# Substitutions in a minibinder against ribosome-binding factor A

The site on bacterial ribosome-binding factor A poses a problem of mixed chemistry. Threonine-rich strands and exposed nonpolar side chains lie among charges of both signs, so a binder has to cover greasy surface while giving nearby polar groups suitable partners. Every structure and binding outcome here comes from computation, and none from experiment.

Target sequence: MSRRTLQIASTIERAVAEILARGLNDPRMKGMPTITSVDVKEDFSVATIAVTILPEESESVTLHALRAASGYIRRRAMKQVHLREMPRIEFVLDTGLKNQARVLELLNRAAQERAQRSGEDREGEDAQEDGHGENLA

Starting binder: SERRRRALDRFLFSVEQLAGLYRYYMPRAERAAAAGDDDDDDDDYFTPEEVVSIVSQALEYYLLRFLAALQ

In silico complex, binder last:
């Protein structure tokens, strides 16, 4: 993205985030959407807004509601940012956070096991942190 | 470095979003729970426990993204 599109994407991101944080009063909004990124096409035709939606069981219904409300959200954001041209808004799911959460869960288990070993193996001070990596498959 | 600063700024903005969601949804959840209204009425609100759970899980997601960006 060009510097101009990056600035507009940041402006749109803040405006839409405020709109979502204040709630849409839409009964189909059964989940909480949070914006993780905004990508604006270089011709300014579309702003693609990636969201994480929780709880996971509400993901599909909430995404549907966001897409149905995209015209309303666009018009509200236009009032806040005073752009000559406001891109059309498209919402997509950010699935990368789910994978990262799984990695964090594994790291937390490994850290917890390390803390237990260190607490019991005070005599063996070098419990881990040794660049081994072979037994952590 | 500029990469780490951008990652931090993105994480802090994510936390700001969650704080806004919490301030909006938690009073509504508490009001609905105190009034004895069902929480499926018009799908407008969550229980207080759901608000805490959702915000907590989202914080974990954003922290993970921040840590990955530092790698």
């Amino acid at each position: 993205m060009s510097r101009r599109t990056l600035q507009i994407a940041s402006t749109i991101e803040r405006a839409v985030a405020e709109i979502l944080a204040r709630g849409l009063n839409d009964p189909r909004m059964k989940g909480m959407p949070t914006i993780t990124s905004v990508d604006v096409k270089e011709d300014f035709s579309v702003a693609t807004i990636a969201v994480t939606i929780l709880p996971e069981e509400s993901e599909s219904v909430t995404l549907h509601a966001l897409r149905a409300a995209s015209g309303y959200i666009r018009r509200r954001a236009m009032k806040q940012v005073h752009l000559r041209e406001m891109p059309r808004i498209e919402f997509v799911l950010d699935t990368g956070l789910k994978n990262q959460a799984r990695v964090l869960e594994l790291l937390n288990r490994a850290a917890q096991e390390r803390a237990q070993r260190s607490g019991e193996d005070r005599e063996g001070e070098d419990a881990q942190e040794d660049g081994h990596g072979e037994n952590l498959a | 470095s500029e990469r780490r600063r951008r990652a931090l700024d993105r994480f802090l903005f994510s936390v700001e979003q969650l704080a806004g969601l919490y301030r909006y949804y938690m009073p509504r959840a508490e009001r609905a729970a105190a009034a004895g209204d069902d929480d499926d009425d018009d799908d407008d609100y969550f229980t207080p426990e759901e608000v805490v759970s959702i915000v907590s899980q989202a914080l974990e997601y954003y922290l993970l993204r921040f840590l990955a960006a530092l790698q």

The 71-residue binder uses two helices joined by an acidic loop. In the starting model, its first helix lies along target E13, R14, A17 and A21, and its loop reaches target K30. Its second helix runs from target M32 toward L97 and L104. Each step is compared with the parent, the best design so far.

## Step 1: R65E

The R65E variant's predicted engagement with the target fades. In the parent, R65 on the binder's second helix forms a salt bridge with target D94 and rests against L97. With glutamate, no reliable bound arrangement emerges, so there are no new contacts to read. Repulsion between neighbouring carboxylates is a plausible cause. The parent stays.

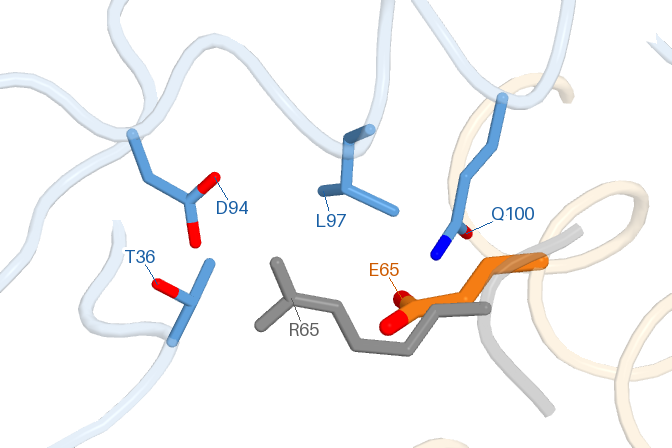
R65E near target T36, D94, L97 and Q100, with the old side chain gray, the new one orange and target residues blue. Here and below, any dashes link polar atoms that lie close in one sampled model; the discussion ignores those that don't recur across predictions.

## Step 2: L21Y

The computed effect of L21Y on binding is neutral. L21, on the binder's first helix, touches target A21. Tyrosine extends this to L20, M32 and P33 and hydrogen-bonds to the P33 backbone, while binder Q57 loses target L54. The wider reach brings no clear benefit, and leucine is retained.

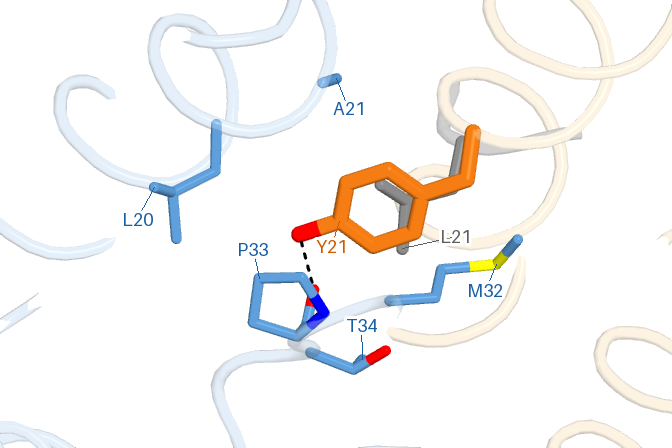
L21Y beside target L20, A21, M32 and P33.

## Step 3: R65K

If R65K is applied to the binder, binding is expected to stay flat. Lysine only grazes target T36 and D94, giving up arginine's salt bridge, while binder D44 gains one with target K30. Together with step 1, this suggests that avoiding negative charge here matters more than the exact pairing. R65 remains.

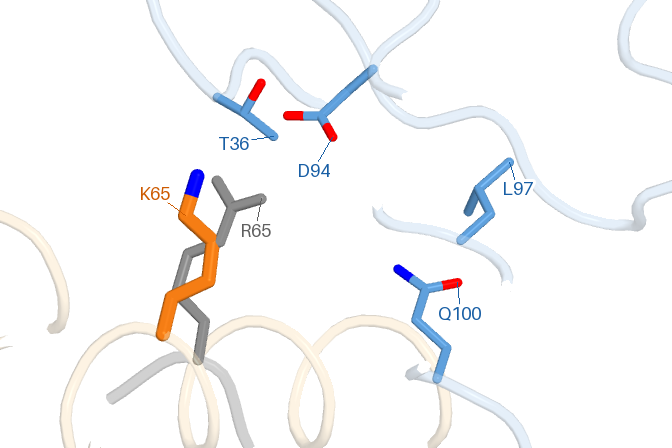
R65K near target T36, D94 and L97.

## Step 4: Y24F

What Y24F does to modelled binding is leave it about as is. Y24, on the binder's first helix, lies against target A21, R22 and G23 and hydrogen-bonds to N25 and the R22 backbone. Phenylalanine lacks the hydroxyl and loses both bonds, but still covers R22 and G23. The ring may therefore be the useful part. The parent is unchanged.

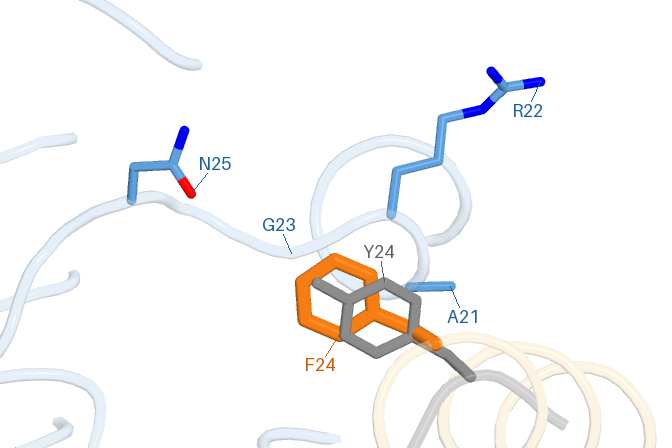
Y24F beside target A21, R22, G23 and N25.

## Step 5: Y45F, A58G and Y62H

This variant's predicted engagement with the target intensifies greatly. Binder loop position 45 has no lasting contact with either ring, and position 58, on the second helix, only brushes target L54 before and after. Y62 lies against target T34, T36 and L97, whereas the smaller histidine keeps just T34. Elsewhere, binder D43 gains a backbone hydrogen bond to target K30.

Smaller side chains might let the helix settle against the strands, but the contacts do not explain so large a gain, and no single substitution can be credited. All three enter the parent.

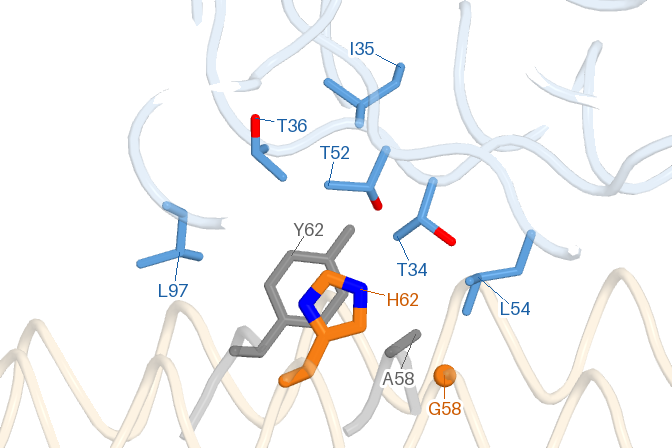
Y62H and A58G facing target T34, T36, T52, L54 and L97.

## Step 6: G20A

The predicted effect of G20A on binding is neutral. Glycine and alanine at this position on the binder's first helix both skim target A21. Alanine generally favors helices, but its methyl group finds little to cover here. G20 stays.

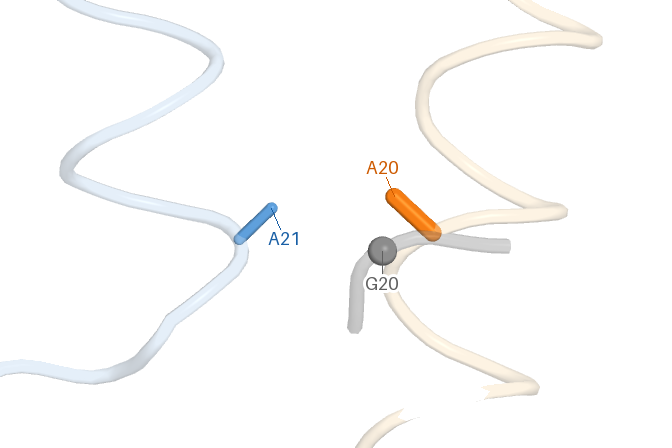
G20A opposite target A21.

## Step 7: L18N, G20W and Q71I

With these substitutions applied, computed binding stays roughly flat. Binder position 18 remains marginal to target T34, and the terminal isoleucine loses glutamine's faint contact with target L104. Tryptophan, unlike glycine, spreads over target A17, E18 and A21. The binder shifts, gaining polar contacts with target R14, D94 and T34 while its V51 leaves target M32. Gains and losses may cancel, and none of the three is kept.

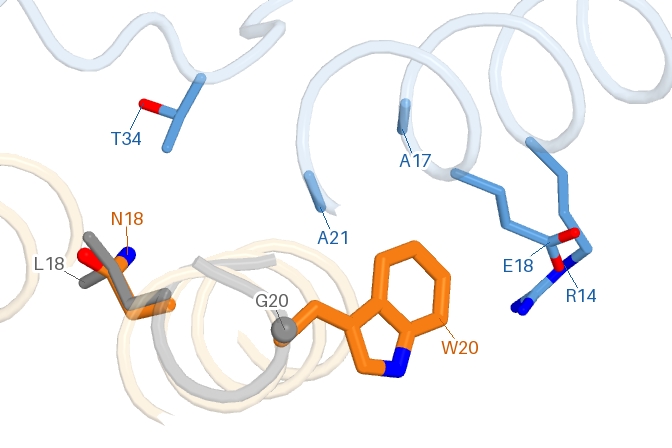
G20W and L18N near target A17, E18, A21 and T34.

## Step 8: D44T

What D44T does to predicted binding is strengthen it. D44, in the binder's acidic loop, hardly reaches target K30. Threonine instead sits against target P27, and the binder repositions, with its A68 leaving target L104. A methyl-bearing side chain plausibly suits the proline ring better, and one less charge may ease repulsion within the loop. T44 is carried forward.

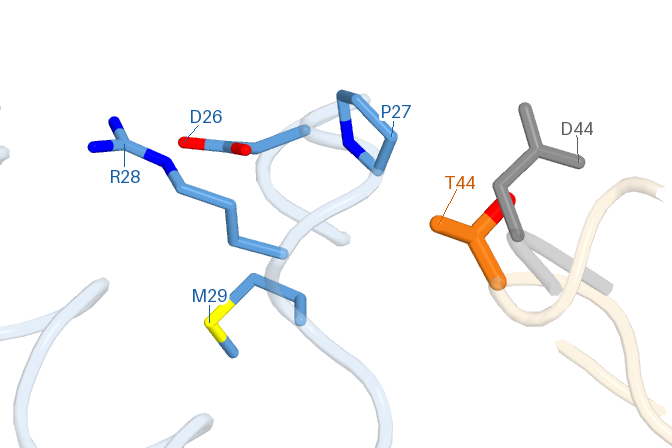
D44T beside target D26, P27, R28 and M29.

## Step 9: L21W

The L21W variant's modelled engagement with the target intensifies. Leucine in this parent contacts target A21 and M32, while tryptophan concentrates on M32. The binding geometry shifts: binder Y25, F46 and V51 leave M32 and L18 joins it. Binder Y25 now meets target G23, and H62 hydrogen-bonds to target T52.

A broad indole is a good partner for methionine's flexible, polarizable side chain. Tyrosine was neutral in an earlier parent, so the benefit may depend on tryptophan's shape or the intervening substitutions. W21 joins the parent.

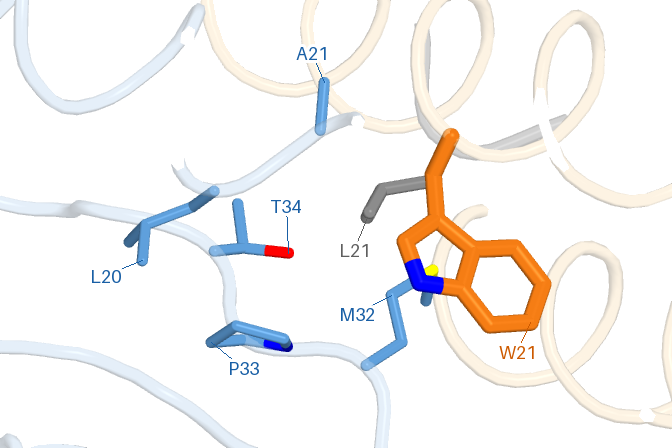
L21W near target L20, A21, M32 and P33.

## Step 10: S14A, Y24R and Y61E

The combined effect on predicted binding is negative. Binder position 14 stays at the fringe of target T34. Arginine at 24 keeps tyrosine's contact with target R22 and bonds to its backbone, but brings like charges together. On the second helix, glutamate at 61 keeps target L97 and loses T52, and binder H62 loses its hydrogen bond to T52. This step alone cannot apportion the cost. The parent stands.

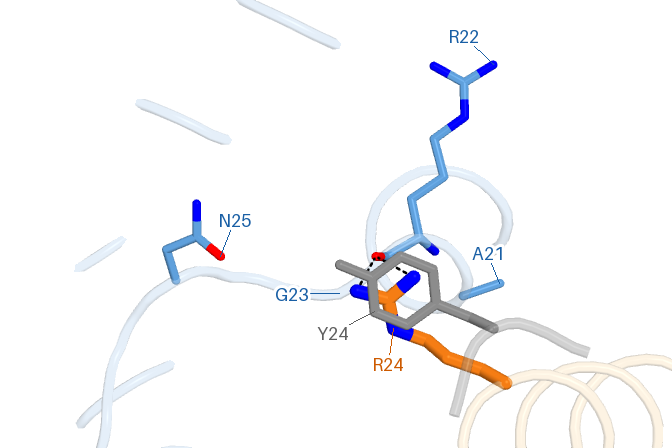
Y24R beside target A21, R22, G23 and N25.

## Step 11: E16D, L18F and Y24F

If these substitutions are applied, binding is predicted to go down sharply. Binder E16 forms a salt bridge with target R14, which the shorter aspartate fails to maintain. F18 adds target T34 to leucine's M32 contact, F24 adds target G23 to R22, and the binder moves. Since Y24F was tolerated earlier, the lost bridge and the bulk at 18 are the likelier causes, though neither is isolated. All three are discarded.

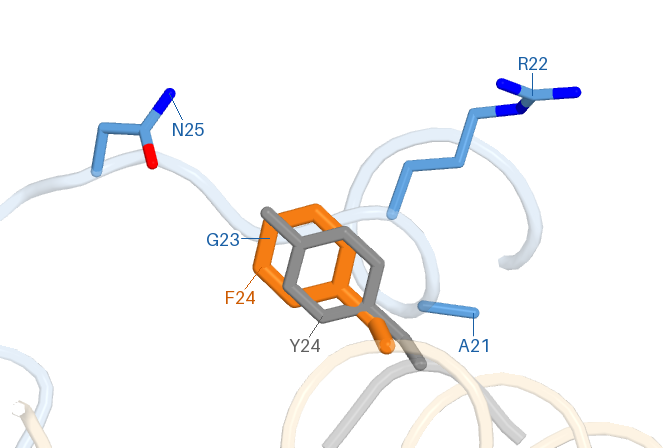
Y24F near target R22 and G23.

## Step 12: Y24Q

What Y24Q does to computed binding is weaken it. Glutamine retains tyrosine's contact with target R22, adds A21 and hydrogen-bonds to the R22 backbone, while binder Y25 loses target G23. A flexible amide seems a poor replacement for a flat ring here, even with an added hydrogen bond. Y24 stays.

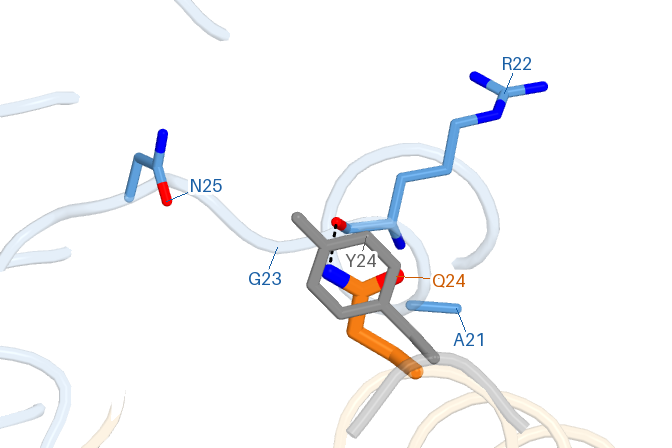
Y24Q beside target A21, R22 and G23.

## Step 13: R10K, F46I and Y61I

This variant's predicted engagement with the target fades steeply. R10, on the binder's first helix, forms a salt bridge with target E13, lies against T36 and hydrogen-bonds to its backbone. Lysine sustains none of this, perhaps because it lacks the broad guanidinium group. I46 loses phenylalanine's contact with target K30, and I61 keeps target L97 but trades T52 for L54 and A101. The losses at 10 and 46 could both contribute. The parent is retained.

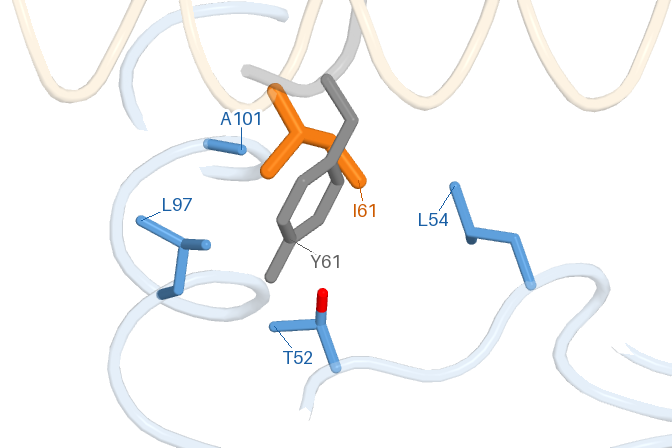
Y61I among target T52, L54, L97 and A101.

## Step 14: Y24R

The modelled effect of Y24R alone on binding is negative. Arginine keeps the contact with target R22, bonds to its backbone and reaches G23, which binder Y25 loses. Charge repulsion may contribute, but uncharged glutamine also fares worse, so the missing ring is the simpler explanation. This substitution could account for the decline in step 10, and it is not kept.

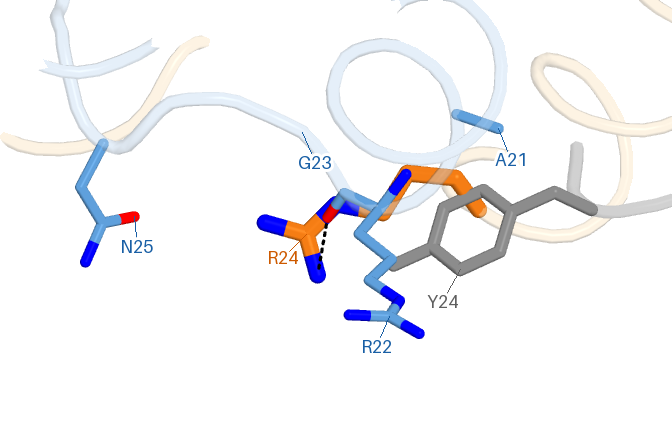
Y24R near target R22, G23 and N25.

## Step 15: Y61E

If Y61E is applied alone, binding is expected to stay flat. Glutamate keeps tyrosine's contact with target L97 and exchanges T52 for A101, while binder W21 gains target L20 and P33. A ring appears dispensable at 61. Binder Y25 loses target G23 here too, so that loss by itself is unlikely to explain steps 12 and 14. Y61 remains.

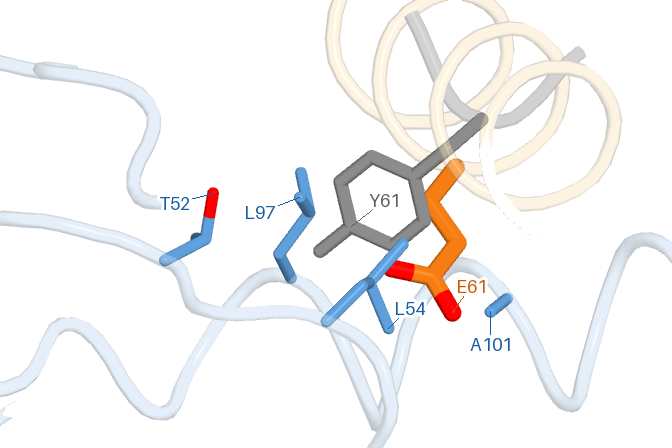
Y61E among target T52, L54, L97 and A101.

## Step 16: F46I

What F46I does to predicted binding is weaken it. In the binder's loop, F46 lies against target K30, whereas isoleucine makes no persistent contact. An aromatic face can accommodate both lysine's methylene chain and its charge, which a branched aliphatic group probably does less well. This may explain part of the drop in step 13. F46 stays.

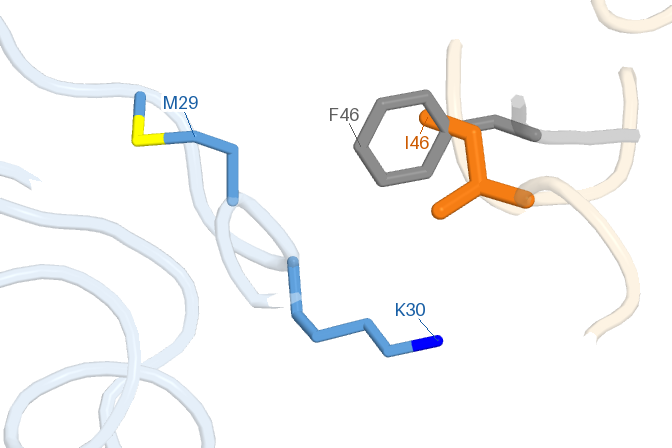
F46I beside target M29 and K30.

## Step 17: Y25W, D43G and H62F

This variant's computed engagement with the target remains steady. Binder W25 only brushes target A21, R22 and G23, where tyrosine sat against G23. G43 grazes target K30, replacing an aspartate with no stable contact. F62 covers target T34 and T52 as histidine does, without the hydrogen bond to T52. That bond seems dispensable in this combination. The parent is kept.

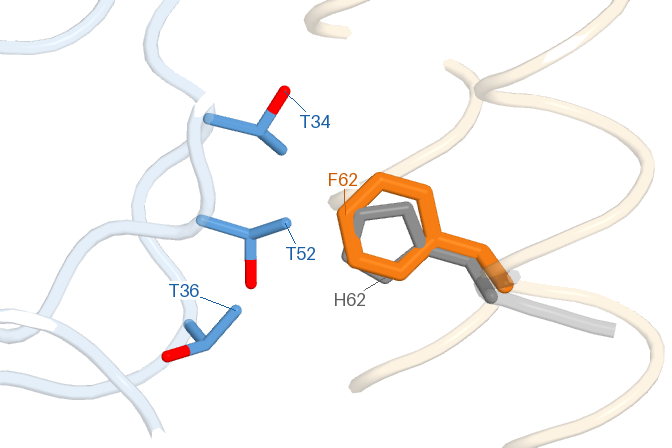
H62F against target T34, T36 and T52.

## The resulting design

The best design is the one from step 9, carrying L21W, D44T, Y45F, A58G and Y62H. It is predicted to bind far better than the start, with a confidently modelled interface.

Final binder: SERRRRALDRFLFSVEQLAGWYRYYMPRAERAAAAGDDDDDDDTFFTPEEVVSIVSQGLEYHLLRFLAALQ

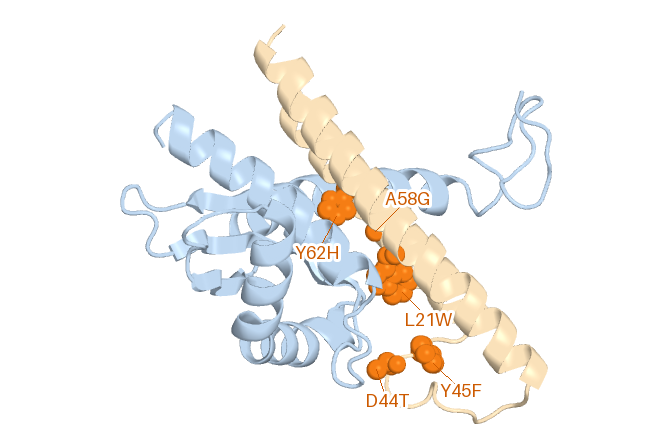
The whole final complex, with the target pale blue, the binder pale orange and side chains that differ from the start as orange spheres.

## What the target wants

The predictions favor aromatic binder side chains in three places: tryptophan at 21 against target M32, a ring at 24 against target R22, and phenylalanine at 46 against target K30. They also favor threonine over aspartate at 44, and F45, G58 and H62 as a group.

Around these, binder F13 and Q17 cover target A17, with Q17 bonding to the target's I35 backbone, and binder I54 and L64 meet target M32 and L104, respectively. These positions were never varied. Salt bridges join binder R10, E16 and R65 to target E13, R14 and D94. The long side chains at 10 and 16 look worth keeping, although that evidence comes only from combined substitutions. Position 65 tolerates lysine, and positions 20 and 61 appear permissive.

The models argue against glutamate at 65, glutamine or arginine at 24, and isoleucine at 46. Extra hydrogen bonds alone are no reliable route to stronger predicted binding at this site.